# Side-chain changes in an antibody Fv against a Streptomyces SH3b domain-containing protein

The starting design is an antibody Fv with no reliably predicted position on its target, an SH3b domain-containing protein from Streptomyces. The target sequence may represent a single domain.

Target: MRTHRALATATVLAATLTVSGITATTASATGAGAAAVTCSGWSHSVEDGRTGAVRASAAPAAVHTGPYGACTTVGTISDGVPIQYDCYVVNDYGNTWTWVHGFGWVFDDYLVGNGAYTHC

Starting design: VH: EVKLVESGGGLVQPGGSLRLACATSGFTFSFSSMSWVRQPPGKALEWLGFIRNPDMDGTTEYSASVKGRFTISRDNSQSSLYLQMNTLRAEDSATYYCARDRNGPKNPFDYWGQGTLVTVSA VL: DIVMTQSPSSLAVSAGEKVTMNCKSSQSLSRGSDGSYFLAWYQQKPGQSPKLLIYWASTRASGVPDRFTGSGSGTDFALTISSVQAEDLAVYYCKQNYYPYTFGGGTKLEIK

Computed backbone of the complex, before any changes:
Amino acid sequence: MRTHRALATATVLAATLTVSGITATTASATGAGAAAVTCSGWSHSVEDGRTGAVRASAAPAAVHTGPYGACTTVGTISDGVPIQYDCYVVNDYGNTWTWVHGFGWVFDDYLVGNGAYTHC
Amino acid sequence: EVKLVESGGGLVQPGGSLRLACATSGFTFSFSSMSWVRQPPGKALEWLGFIRNPDMDGTTEYSASVKGRFTISRDNSQSSLYLQMNTLRAEDSATYYCARDRNGPKNPFDYWGQGTLVTVSA
Amino acid sequence: DIVMTQSPSSLAVSAGEKVTMNCKSSQSLSRGSDGSYFLAWYQQKPGQSPKLLIYWASTRASGVPDRFTGSGSGTDFALTISSVQAEDLAVYYCKQNYYPYTFGGGTKLEIK
């Protein structure tokens, strides 16, 4: 359950629980000095294969449709749930996010071992 | 050129408070997570905590040694990082550094400020 | 928390000698089969702030001379200076990059 302040560019909305609070908008990268929020189209077919978990202090960790905090939350992962890391990406903020197998994008700092080692 | 400059250090009595600032330039501050690190005279470095970039709503994490007493904040419009230190103790005497911290295992502390000295003395 | 132990606490060598200093973690810093290690080395010269030397155990940061080599795996890591120069006088710290971040106690290098 991670939400971000309006500093993130509004995203293209998949059907969400908070439709009235989020405007469906596709954000574009504009070059140096601007962050763009793109919540779809991120490849994640590479599989690291490591077993992981959400850090207890970060549980429950939000699962997002894309590798940004502003992207729609589609679920959570509780403490003690065994998970598998597939691969990570670096978003336009310089944050790393892991595709958790069978779940979706999770912020690396919330994951044991800081997420996948393998870039998507 | 990346530049970090700490300020606000000084002499303070036990139980007192002090606010440190870290002015930054030469990079897009809002993309970076930032950390505070301290070093007592003649002793090792100790990480104190960090504040995340706005992608993660500026959330913070702290070491056990300062949690509940110290607060990290940032002002992205001024490219500045802050450390509010309350309930200061003699063992908090140290040089305080800010460091650029990229979250995740791929980005270590790549730039540090010159430090500001805090002395907690009766 | 992961405890980082550095040895020796200090050493003195002549210019041109090879030195190795060690860093040991209380649990493995290795993840997966790719050999990535979440360990960095920092150099702190007298009166200066720390400077990043090595990250991911063995990758030199930009501008760091080739004489500095990071190595190791699992829980055992080393920083080697192949031919020590006078400007290498410093305290060297290792740091592990899992949350929460922790530093070793440092190794002080002196040049005779």

Residues are numbered sequentially along each chain, not by an antibody convention. All structures and effects on binding are computed, so they are plausible estimates rather than measurements. Each candidate is built on, and compared with, the best design so far, called the incumbent.

## Heavy-chain N53T

Variant N53T is predicted to be affinity-lowering. Neither it nor the starting design adopts a dependable pose, so contacts cannot explain this CDR-H2 result. Heavy-chain Asn53 stays.

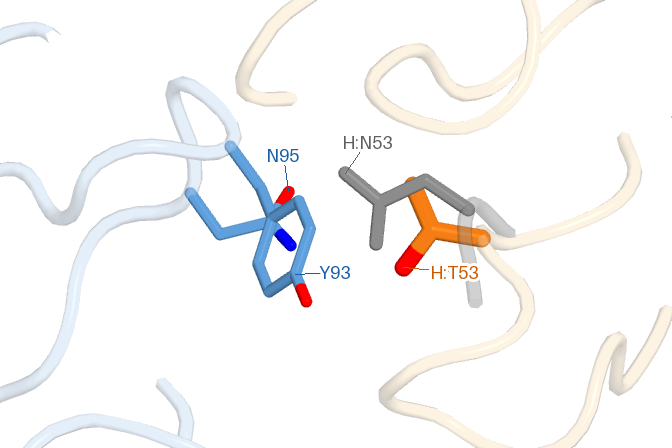
Heavy-chain N53T with target Tyr93 and Asn95, showing the old side chain in gray, the new in orange and target residues in blue. The close-ups each come from a single predicted structure, whose polar contacts are dashed; only those that persist from model to model count as bonds in the text.

## Heavy-chain P54I

Under P54I, predicted affinity moves sharply upward. The previously uncertain complex gains a defined pose, with heavy-chain Ile54 resting against target Tyr93. Isoleucine offers the aromatic ring a branched hydrophobic surface, and removing proline may also let CDR-H2 settle. This candidate becomes the incumbent.

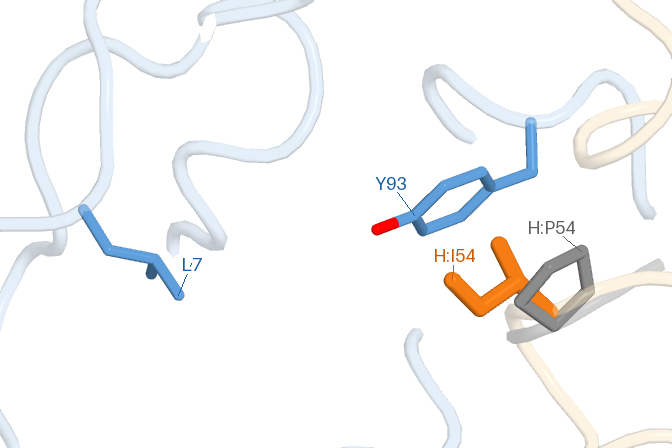
Heavy-chain P54I with target Leu7 and Tyr93.

## Heavy-chain N53Y/G104W

If N53Y/G104W is tested, it is expected to fall far behind the incumbent. Heavy-chain Asn53 hydrogen-bonds to target Asn95 and the Tyr93 backbone, while heavy-chain Gly104 in CDR-H3 forms a backbone-to-backbone hydrogen bond with target Gly94. With both replaced, no reliable pose remains. The bulky rings probably crowd this close approach, although their effects cannot be separated.

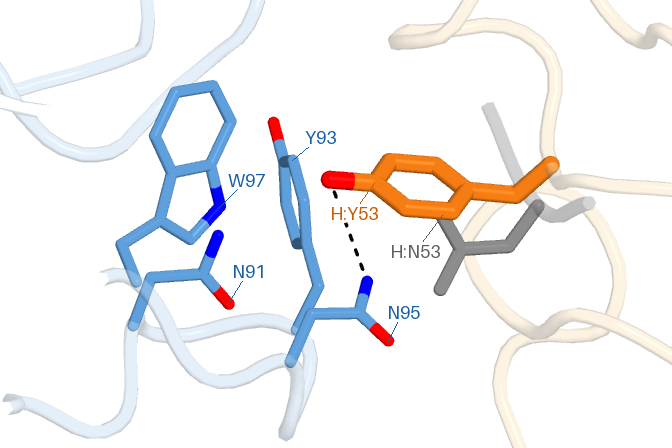
Heavy-chain N53Y with target Asn91, Tyr93, Asn95 and Trp97.

## Light-chain Y99E

Variant Y99E is computed to be affinity-enhancing. In CDR-L3, both tyrosine and glutamate lie against target Arg55, whose positive charge plausibly favors the acid, though no salt bridge appears in this model. The pose shifts, bringing heavy-chain Glu61 near the like-charged target Asp109. The change is carried forward.

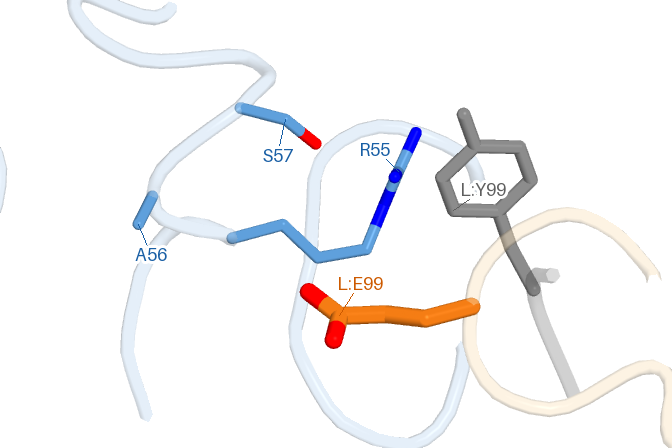
Light-chain Y99E with target Arg55, Ala56 and Ser57.

## Heavy-chain S30T/N53H/M56I

Under S30T/N53H/M56I, modelled affinity drops steeply. Heavy-chain Thr30 loses serine's glancing contact with target Ala32 and Gly33, while heavy-chain His53 keeps the hydrogen bond to target Asn95. Heavy-chain Ile56 still meets target Trp97 and Phe107 but, unlike the longer methionine, misses Tyr110.

In the shifted pose, heavy-chain Ile54 leaves target Tyr93, and heavy-chain Asp55 trades hydrogen bonds to target Asn91 and Asn95 for contact with Tyr68. This disturbance of CDR-H2 may explain the loss, but no single change can be blamed.

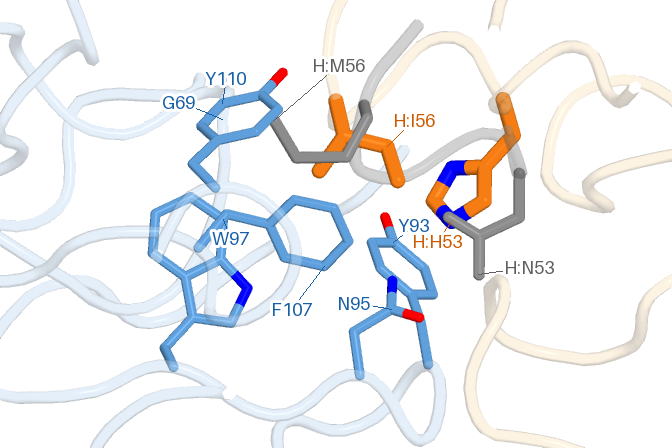
Heavy-chain M56I and N53H with target Gly69, Tyr93, Asn95, Trp97, Phe107 and Tyr110.

## Light-chain S30F

If S30F is tested, it is expected to come out level with the incumbent. Serine at this CDR-L1 position only grazes target Tyr117, and phenylalanine finds no stable partner. The pose shifts and light-chain Arg31 loses its backbone hydrogen bond to target Tyr117, apparently at little cost. The incumbent stands.

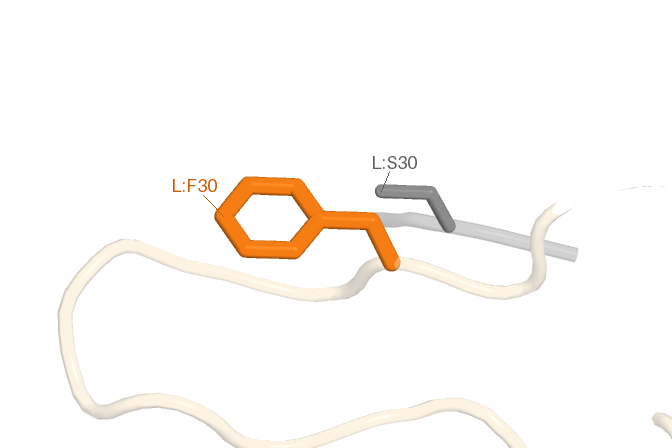
Light-chain S30F, with no target residue near enough to draw.

## Light-chain R31F/E99Y

Variant R31F/E99Y is predicted to lower affinity. Light-chain Arg31 lies against target Tyr117 and hydrogen-bonds to it through the backbone, whereas phenylalanine only brushes it. The restored light-chain Tyr99 still contacts target Arg55 but reverses an earlier favorable change.

As the pose moves, heavy-chain Lys106 exchanges its salt bridge to target Asp109 for contact with Thr96. Heavy-chain Asp55 gains packing with target Tyr68 and a backbone hydrogen bond with Gly69, evidently without compensating.

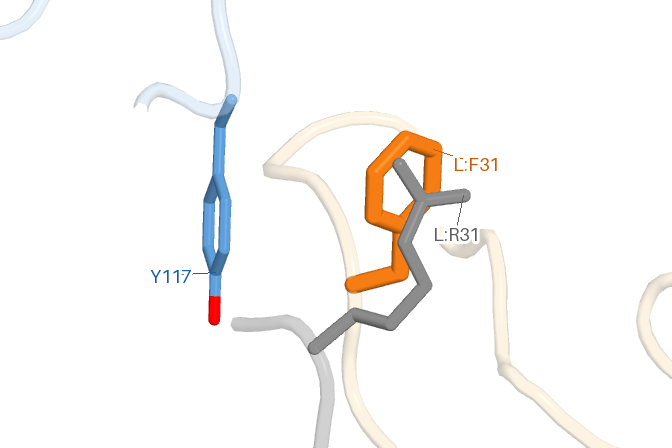
Light-chain R31F with target Tyr117.

## Heavy-chain R52K

Under R52K, computed affinity moves far downward. Like arginine, lysine at this CDR-H2 position contacts target Phe107 and forms a salt bridge with Asp109, and it avoids arginine's closeness to target Arg55. However, the pose shifts: heavy-chain Lys106 loses its bridge to target Asp109, while heavy-chain Glu61 gains a hydrogen bond to target Ser57. Arginine's flat guanidinium group may help orient the interface, but the contacts do not fully explain so large a loss.

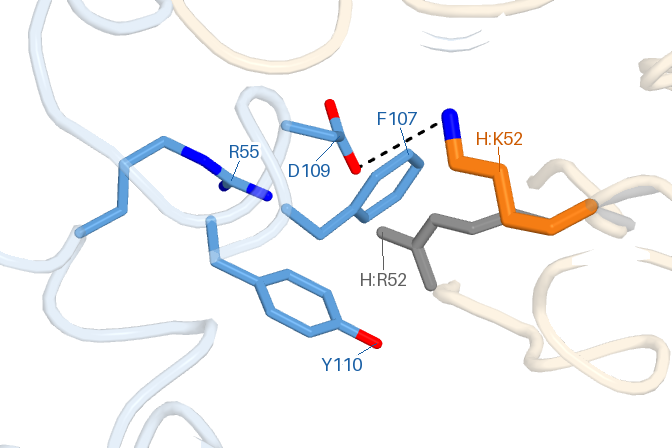
Heavy-chain R52K with target Arg55, Phe107, Asp109 and Tyr110.

## Heavy-chain P105V with light-chain R31L

If P105V/R31L is tested, it is predicted to trail the incumbent by a wide margin. Heavy-chain Val105 loses proline's faint contact with target Thr96, and light-chain residue 31 moves from target Tyr117 to Thr51 and Gly52.

Heavy-chain Lys106 swaps its salt bridge from target Asp109 to Asp108, also reaching Tyr88 and the Asn114 backbone. Light-chain Phe38 and Tyr98 lose target Asn114 and Gly113, respectively, suggesting that displacement of the light chain outweighs the new contacts.

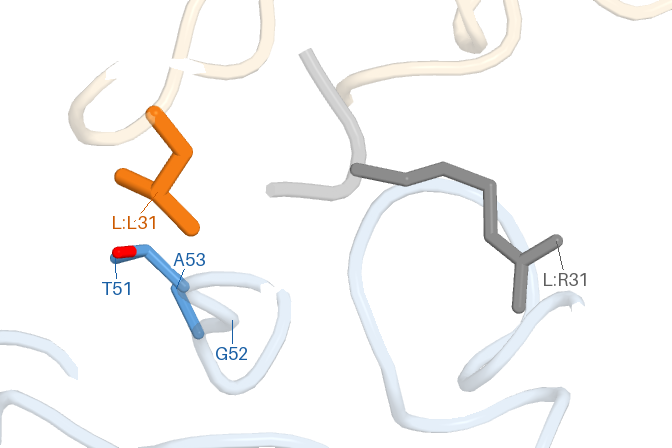
Light-chain R31L, with the old binder laid onto the new pose, beside target Thr51, Gly52 and Ala53.

## Heavy-chain P105D with light-chain S36N/E99R

Variant P105D/S36N/E99R is modelled as affinity-lowering. Heavy-chain residue 105 now skims target Gly94 instead of Thr96, and light-chain residue 36 has no lasting contact in either form. Light-chain Arg99 stays against target Arg55 and forms a salt bridge with Asp109, but the shifted pose loses the heavy-chain Lys106 bridge to that aspartate and the light-chain Arg31 bond to target Tyr117. Placing two arginines together may contribute, although that change is not isolated.

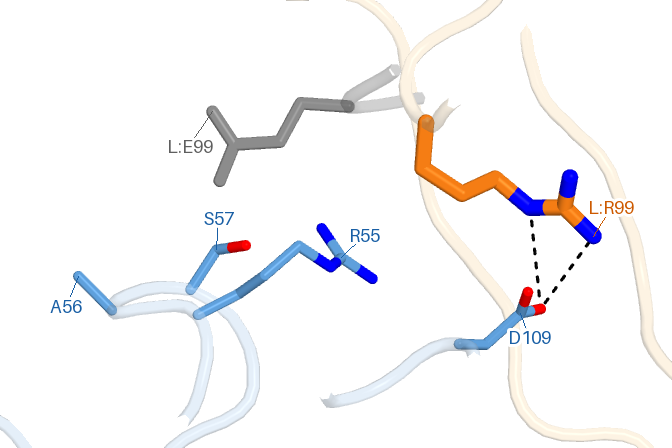
Light-chain E99R with target Arg55, Ala56, Ser57 and Asp109.

## Heavy-chain N103P/N107R with light-chain S30F

Under N103P/N107R/S30F, predicted affinity rises. Neither CDR-H3 asparagine has a steady partner on the target; afterward, heavy-chain Pro103 just reaches target Gly94 and heavy-chain Arg107 remains unengaged. Light-chain residues 30 and 31 again lose their faint contact and backbone hydrogen bond with target Tyr117 as the pose shifts.

The contacts do not explain the gain. Since S30F alone is neutral, the heavy-chain pair probably contributes, perhaps by shaping the loop. All three changes are carried forward.

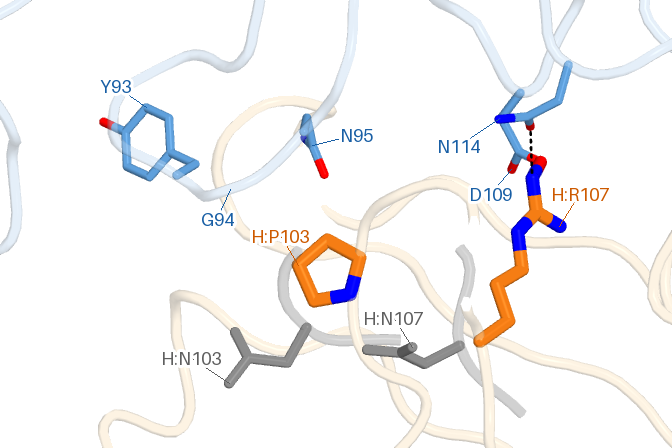
Heavy-chain N103P and N107R with target Tyr93, Gly94, Asn95, Asp109 and Asn114.

## Heavy-chain D55T

If D55T is tested, it is expected to finish far behind the incumbent. Heavy-chain Asp55 hydrogen-bonds to target Asn91, Asn95, Trp97 and the Gly69 backbone, and rests on Tyr93. With threonine, the binder can no longer be placed with confidence. One hydroxyl presumably cannot replace a carboxylate serving several donors.

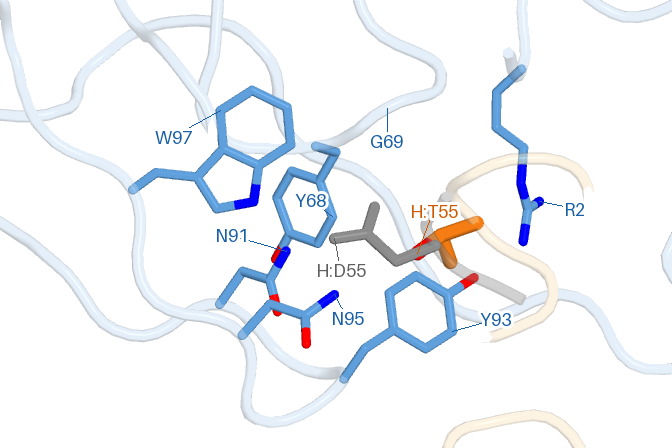
Heavy-chain D55T, laid onto the earlier design's pose, with target residues including Gly69, Asn91, Tyr93, Asn95 and Trp97.

## Heavy-chain T59W/P105K

Variant T59W/P105K is predicted to be strongly affinity-enhancing. Where threonine only grazes target Tyr110, heavy-chain Trp59 covers target Ala58, Phe107, Asp109 and Tyr110. Where proline skims target Thr96, heavy-chain Lys105 lies along target Tyr88 and Thr96, forms a salt bridge with Asp108, and hydrogen-bonds to the Asn114 and Ala116 backbones.

Elsewhere, heavy-chain Glu61 hydrogen-bonds to target Ser57, and target Arg55 gains a salt bridge with light-chain Glu99 while no longer crowding heavy-chain Arg52. A broad ring on an aromatic patch and an amine among oxygen acceptors both plausibly help, though their shares are unknown. Both changes are kept.

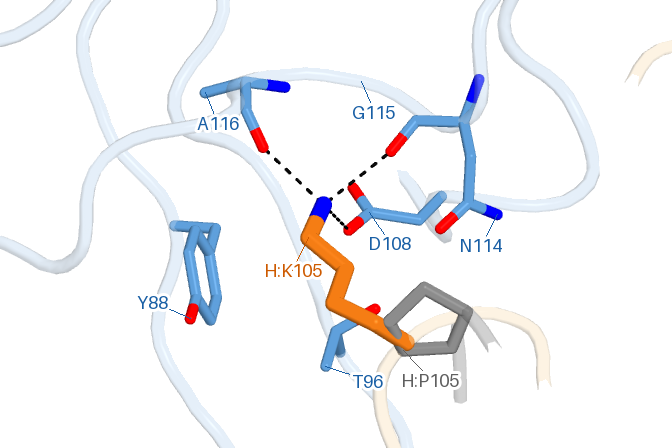
Heavy-chain P105K with target Tyr88, Thr96, Asp108, Asn114, Gly115 and Ala116.

## Heavy-chain D55L

Under D55L, modelled affinity falls sharply. Heavy-chain Asp55 holds its hydrogen bonds to target Gly69, Asn91, Asn95 and Trp97 and contacts Tyr68 and Tyr93, whereas leucine leaves the pose unresolved. Leucine branches similarly but has no polar side-chain atoms, suggesting, as threonine does, that this site needs the carboxylate.

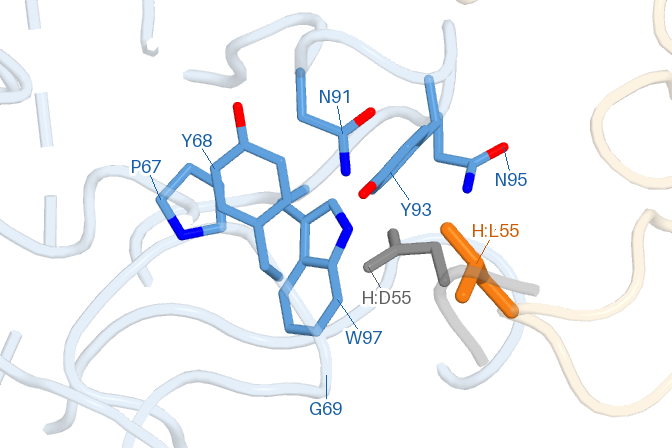
Heavy-chain D55L with target residues including Tyr68, Gly69, Asn91, Tyr93, Asn95 and Trp97.

## The final design and what the target favors

The best design combines heavy-chain P54I/T59W/N103P/P105K/N107R with light-chain S30F/Y99E. It is predicted to bind far better than the starting design, through a confidently modelled interface.

Final design: VH: EVKLVESGGGLVQPGGSLRLACATSGFTFSFSSMSWVRQPPGKALEWLGFIRNIDMDGWTEYSASVKGRFTISRDNSQSSLYLQMNTLRAEDSATYYCARDRPGKKRPFDYWGQGTLVTVSA VL: DIVMTQSPSSLAVSAGEKVTMNCKSSQSLFRGSDGSYFLAWYQQKPGQSPKLLIYWASTRASGVPDRFTGSGSGTDFALTISSVQAEDLAVYYCKQNYEPYTFGGGTKLEIK

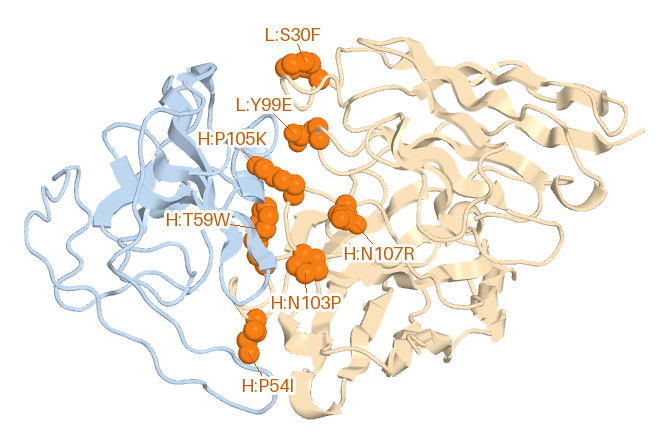
The final complex, with the target pale blue, the binder pale orange and side chains that differ from the start as orange spheres.

The predictions favor an interface centered on heavy-chain CDR-H2. Its Asp55 supplies a carboxylate to target Asn91, Asn95 and Trp97, supported by the compact, polar heavy-chain Asn53. Hydrophobic side chains cover the neighboring aromatics: heavy-chain Phe31 and Ile54 on target Tyr93, and heavy-chain Met56 and Trp59 on target Phe107 and Tyr110.

Around this core, they favor complementary charges: heavy-chain Arg52 with target Asp109, heavy-chain Lys105 with target Asp108, and heavy-chain Glu61 and light-chain Glu99 with target Arg55. Light-chain aromatics Phe38 and Tyr98 cover target residues 112 to 114.

The predictions disfavor removing the heavy-chain Asp55 carboxylate or replacing heavy-chain Arg52, even with lysine. On the weaker evidence of combined changes, they also discourage rings at heavy-chain positions 53 and 104, replacing light-chain Arg31 with a hydrophobic residue, and adding positive charge beside target Arg55.